User: The target is a bacterial GTP pyrophosphokinase: MGKKNSLDLAIQIATQAHSGQIDKAGQPYVLHPLRVMFQFDSEKERIVAVLHDVIEDSDMSLSEIKCCGFSDEITEALDCLSRKQAESYDDFIDRILTNKLACIIKIEDIKDNLNVTRLNKLQEKDLKRIYKYHQALGRLNNQFQK
The starting minibinder is: EEEREREARRESNRRVAETVLRILGENLEEAAPSASPEEREAYRKELESVKPEVEEFLRRRLQ

Here is the predicted structure of the unmutated complex.
Amino acid sequence: MGKKNSLDLAIQIATQAHSGQIDKAGQPYVLHPLRVMFQFDSEKERIVAVLHDVIEDSDMSLSEIKCCGFSDEITEALDCLSRKQAESYDDFIDRILTNKLACIIKIEDIKDNLNVTRLNKLQEKDLKRIYKYHQALGRLNNQFQK
Amino acid sequence: EEEREREARRESNRRVAETVLRILGENLEEAAPSASPEEREAYRKELESVKPEVEEFLRRRLQ
């Protein structure tokens, strides 16, 4: 049995951090990190997946997550997955490409975001976002092949 | 060896599902004394929205 970098703590952090947040379809935002976590089988992957939006979408900082006792591998991946102020989307993807754990999490994150069947209405602005995501997905899928 | 890995994965999946539902239930219970009716409804909606996602996750992963 491992140390206190448990998946239970990560789920608790994420559900509390996202409590009350609403997605573009009017549903609880917390569904998104949970669905992404459900795509993985290992504890490490599940922890990164469920926490991947916490820094970006809440007041919780990377330092606070580190103080909870998560490994450097986990916190480094989370840092890569947290878009910085004034960082272009392309530069953000470039950072993710340097970290294999962040890449595999981002692939599933994008796949969840591309599921347009959860939208009440598909609009022209959604098409630009879909194009951006599809381009990023191609880059991520190619990075660690061969 | 593969049988042992499959059983461990199934147990892990059950534990994840149980943890998600337990924590969301605890969030609702702990918020209740101080929460507005709107806040309580939001917590309840979160728990109710997550249940079918957990059921689908288990359905796919326990086969």
Where do they meet?

Expert: The binder uses two helices. On the first, Thr19, Val20, Ile23 and Leu24 cover target Asp8, Ile11, Gln12, Thr15 and Leu34, while Ser12, Asn13 and Val16 meet target Arg46. The second runs from target Gly20 and Pro28 across Leu31 and Arg35 to Phe38 and Asp41. All structures and binding effects here are computed predictions, not measurements.

User: Is the binder predicted to bind better with Ile23Val + Asn27Asp?

Expert: No, far worse. On the first helix, Ile23 rests against target Ile11 and Gln12, while Asn27 grazes target Thr15 and Gln16. The mutant has no reliable pose. Shorter valine may leave a gap, or aspartate's charge may be unwelcome, but their effects can't be separated.

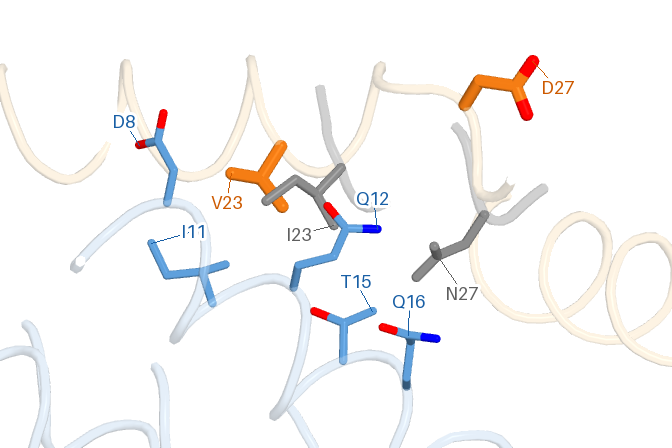
Ile23Val + Asn27Asp near target Ile11, Gln12, Thr15 and Gln16, with old side chains gray, new ones orange and target residues blue. Dashes in these pictures mark polar contacts in a single prediction; some don't hold up in repeat predictions, and the text doesn't count them.

User: Is modelled binding better after Val50Met + Glu53Tyr, or not?

Expert: It's worse. On the second helix, Val50 touches target Leu31 and Leu34, and Glu53 forms a salt bridge with target Arg35. The binder shifts, putting Met50 against target Pro28 and Val30, and Tyr53 against target Gln27 and Pro28. Added bulk and the lost charge pair could both contribute.

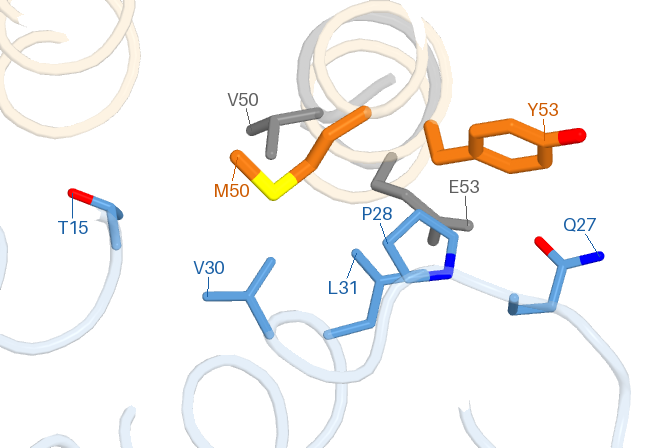
Val50Met + Glu53Tyr near target Gln27, Pro28, Val30 and Leu31, with the old binder overlaid on the new pose.

User: Tell me whether Arg61Met gains or loses predicted affinity.

Expert: It loses predicted affinity. Arg61, near the second helix's end, hydrogen-bonds to the backbone of target Phe38 and Gln39 and pairs with target Asp41. Methionine finds no lasting contact, and binder Glu53 loses its salt bridge too. This end seems to need a foothold.

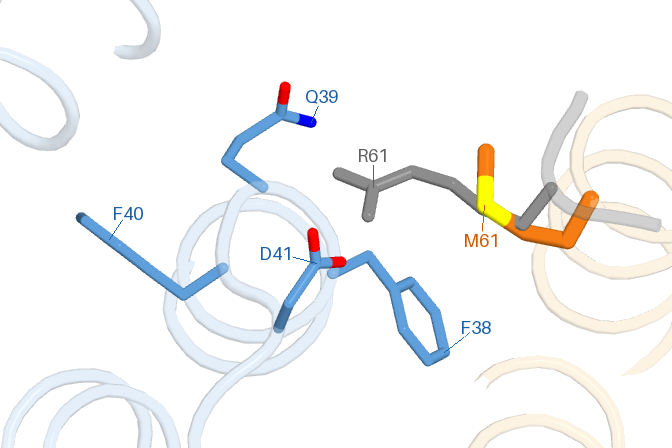
Arg61Met beside target Phe38, Gln39 and Asp41.

User: If we introduce Ser12Asp, should we expect improvement?

Expert: No, expect no meaningful change. This first-helix position trades a hydrogen bond to target Arg46 for a salt bridge. Binder Val20 gains target Phe38, but binder Thr19 loses its hydrogen bond to target Asp8 and its contact with target Ile11. The changes may cancel.

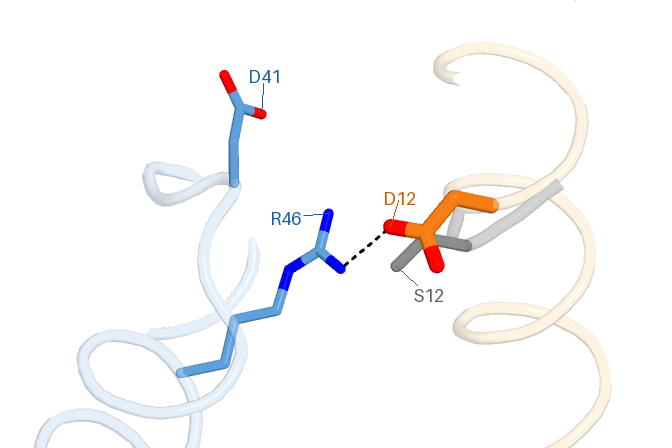
Ser12Asp beside target Asp41 and Arg46.

User: Does Ser49Val + Phe57Asp bind better in the predictions?

Expert: No, worse. On the second helix, Ser49 touches target Pro28 and Leu31, and valine keeps only the proline. Position 57 still meets target Phe38, but a carboxylate is probably a poor partner for that ring. Either swap could be responsible.

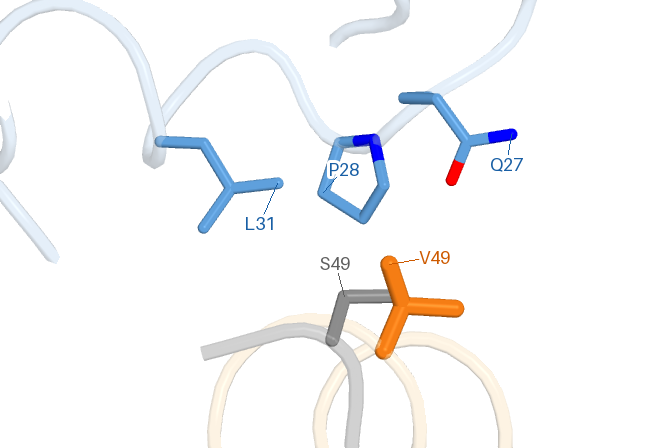
Ser49Val near target Gln27, Pro28 and Leu31.

User: Is computed binding better after Phe57Val alone, or not?

Expert: No, it's worse. Valine still touches target Phe38, as binder Val16 and Ala17 now do, while binder Thr19 and Ser49 lose contacts. Since valine is also hydrophobic, the decline suggests that phenylalanine's size or aromatic face matters.

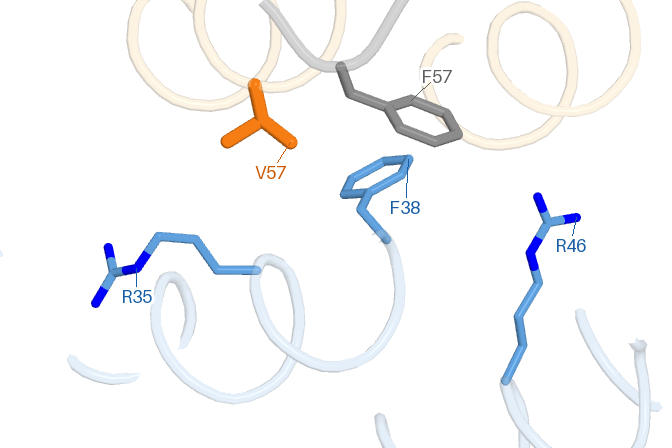
Phe57Val near target Arg35, Phe38 and Arg46.

User: Tell me whether the Thr19Trp + Tyr43Ser mutant is predicted to gain or lose affinity.

Expert: The predicted loss is large. Thr19 hydrogen-bonds to target Asp8 and lies against target Ile11, while second-helix Tyr43 only brushes target Ser19. The mutant can't be placed with confidence. Tryptophan may be too bulky, though removing the tyrosine could also matter.

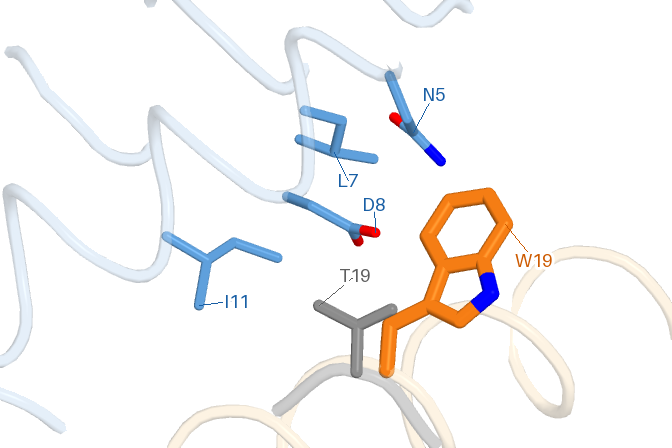
Thr19Trp near target Leu7, Asp8 and Ile11.

User: Should we expect Val16Arg + Glu53Trp to improve the binder?

Expert: No, expect a steep decline. Val16 lies against target Arg46, where another arginine could be repelled, and tryptophan cannot reproduce Glu53's salt bridge to target Arg35. No dependable pose emerges, so both explanations remain inferences.

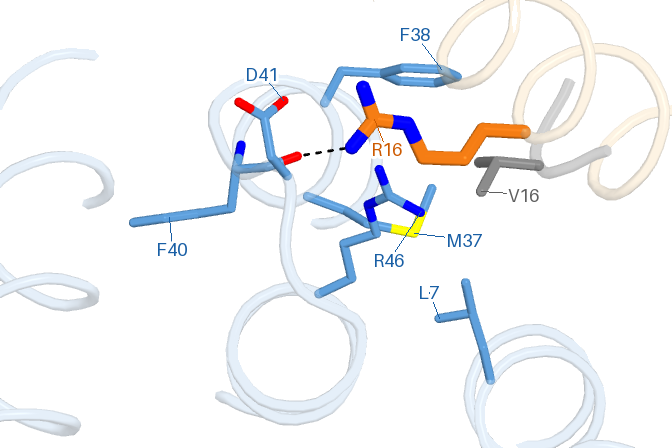
Val16Arg near target Met37, Phe38 and Arg46.

User: Is the binder predicted to bind better with Arg61Tyr?

Expert: No, about the same. Arginine's hydrogen bonds and salt bridge go, but tyrosine settles against target Phe38. The pose shifts, bringing binder Asn13 and Val16 onto that ring too. Unlike methionine, tyrosine keeps a foothold, which may offset the losses.

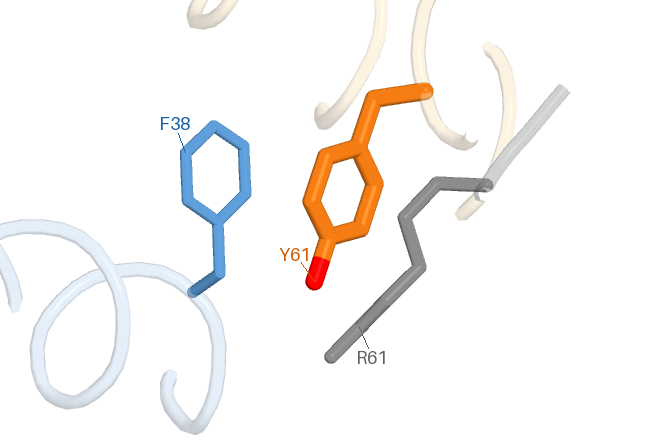
Arg61Tyr beside target Phe38, with the old binder overlaid on the new pose.

User: Is modelled binding better after Lys45Arg + Ser49Gly, or not?

Expert: Better, yes, and this mutant becomes the running best. On the second helix, Arg45 keeps lysine's hydrogen bond to the backbone of target Gly26 but not its packing against target Pro28. Gly49 also leaves that proline and only skims target Leu31. Elsewhere, binder Val20 gains target Phe38 and binder Glu46 gains target Val30. The helices may seat better, but neither swap can take sole credit.

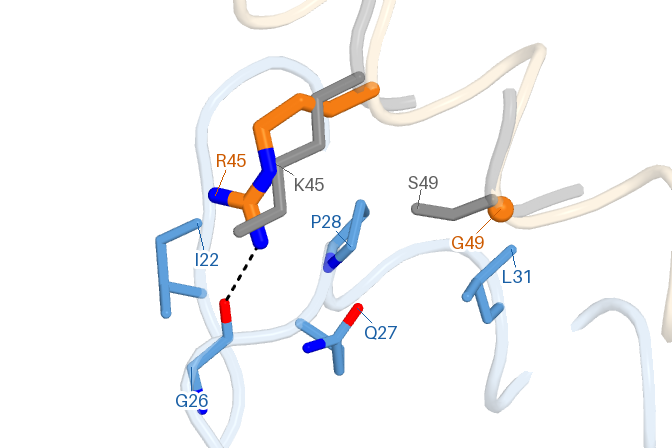
Lys45Arg + Ser49Gly near target Gly26, Pro28 and Leu31.

User: Tell me whether adding Arg9Lys + Arg60Asn gains or loses affinity.

Expert: Neither; predicted affinity is about the same. On the first helix, Arg9 has no stable partner, whereas Lys9 forms a salt bridge with target Asp41. On the second, Asn60 loses arginine's faint touch on target Gln39. The new bridge brings no evident net benefit, and neither swap is kept.

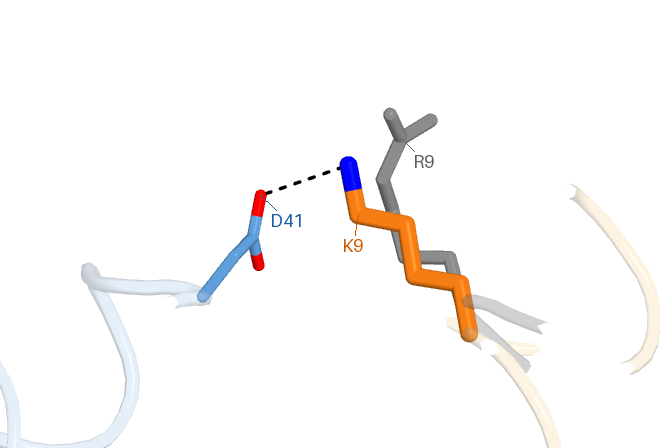
Arg9Lys beside target Asp41.

User: If we introduce Leu24Gln, should we expect improvement?

Expert: No, expect a large decline. Leu24 sits against target Thr15, and with glutamine no convincing pose is found. A polar amide probably disrupts nonpolar packing, either at the interface or between the binder's helices.

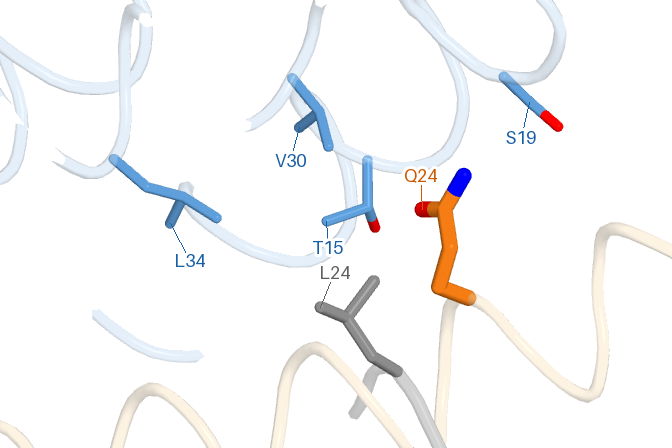
Leu24Gln near target Thr15, Ser19, Val30 and Leu34.

User: Does Arg10His + Asn27His bind better in the predictions?

Expert: Yes, better, and both first-helix swaps join the running best. Asn27 by now hydrogen-bonds to target Thr15; histidine instead lies against that threonine and hydrogen-bonds to target Ser19. Its polar ring suits both jobs. Position 10 has no persistent target contact either way, so His27 is the likelier contributor, though no mutant isolates it.

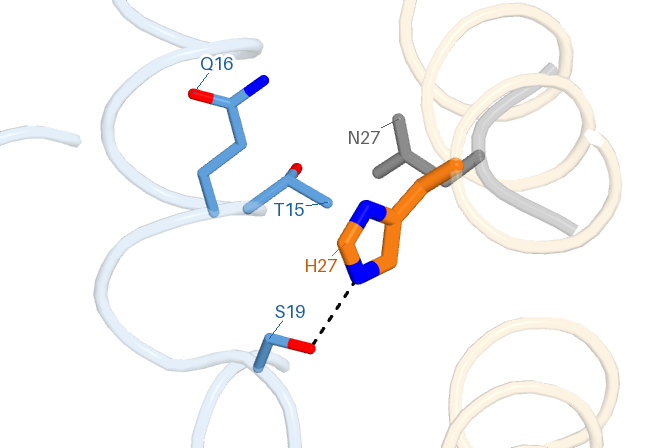
Asn27His beside target Thr15, Gln16 and Ser19.

User: Is computed binding better after Tyr43His + Glu53Lys, or not?

Expert: It's far worse. Position 43 hardly reaches target Ser19 before or after. Lys53 gives up target Arg35, hydrogen-bonding to target Gln27 and touching target Leu31 instead, and binder Arg61 loses its salt bridge. Charge reversal is a plausible cause, although the histidine may contribute.

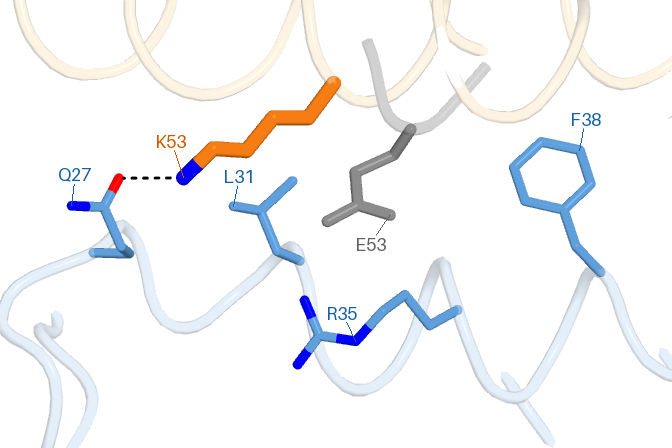
Glu53Lys near target Gln27, Leu31 and Arg35.

User: Tell me whether the Glu2Ser mutant gains or loses predicted affinity.

Expert: It gains predicted affinity and becomes the running best. Position 2 lies in the binder's N-terminal loop, where neither side chain holds a target contact, so the contacts don't explain the gain.

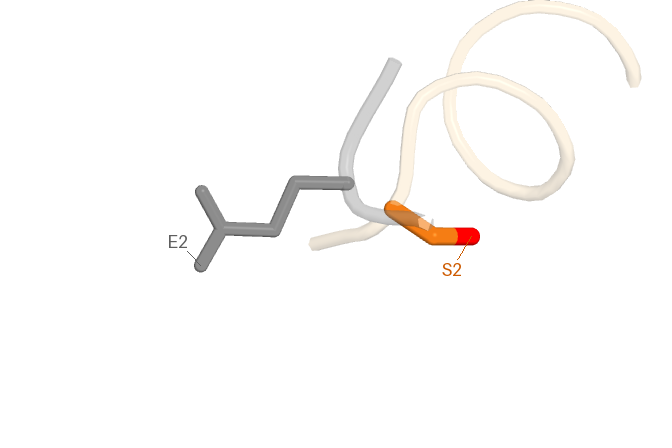
Glu2Ser, with no target residue close enough to draw.

User: Should we expect Arg45Gln to improve the binder?

Expert: No, expect little change, so Arg45 stays. In the running best it only grazes target Pro28, and glutamine does likewise. That suggests its positive charge contributes little here.

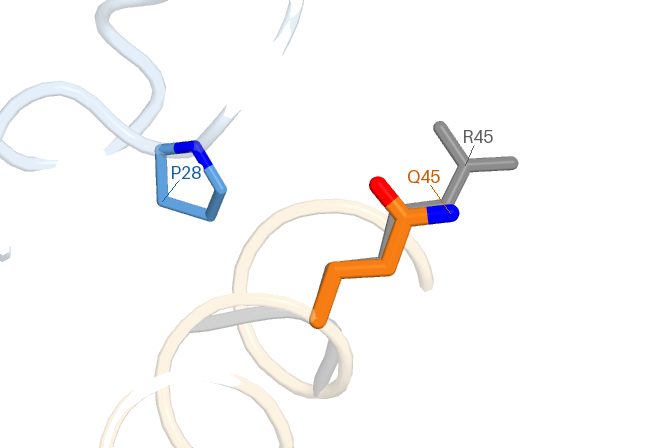
Arg45Gln beside target Pro28.

User: Which design is best overall?

Expert: The one carrying Glu2Ser + Arg10His + Asn27His + Lys45Arg + Ser49Gly, which is predicted to bind far better than the start and has a confidently modelled interface.

Its sequence is: ESEREREARHESNRRVAETVLRILGEHLEEAAPSASPEEREAYRRELEGVKPEVEEFLRRRLQ

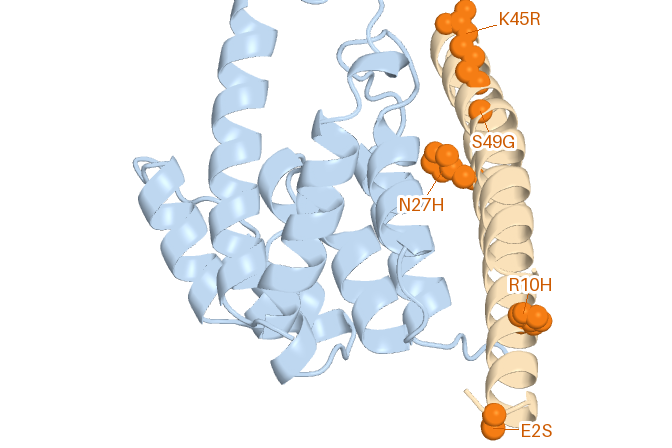
The final complex, with the target pale blue, the binder pale orange and side chains that differ from the start as orange spheres.

User: What does this target want from a binder?

Expert: The predictions favor a hydrophobic center. Binder Val16, Val20, Val54 and Phe57 gather around target Phe38, binder Ile23 and Leu24 cover the patch around target Ile11 and Thr15, and binder Val50 meets target Leu31.

They also favor matched polar partners around it: glutamate at binder position 53 for target Arg35, arginine at 22 for target Asp8, serine or aspartate at 12 for target Arg46, and probably histidine at 27 for target Thr15 and Ser19. Binder position 61 seems to need a side chain that stays engaged near target Phe38, as arginine and tyrosine do.

Single swaps in the binder argue against making Leu24 polar, shrinking Phe57 or putting methionine at 61. Paired swaps warn, less conclusively, against replacing Glu53, shortening Ile23, or crowding positions 16 and 19 with large side chains.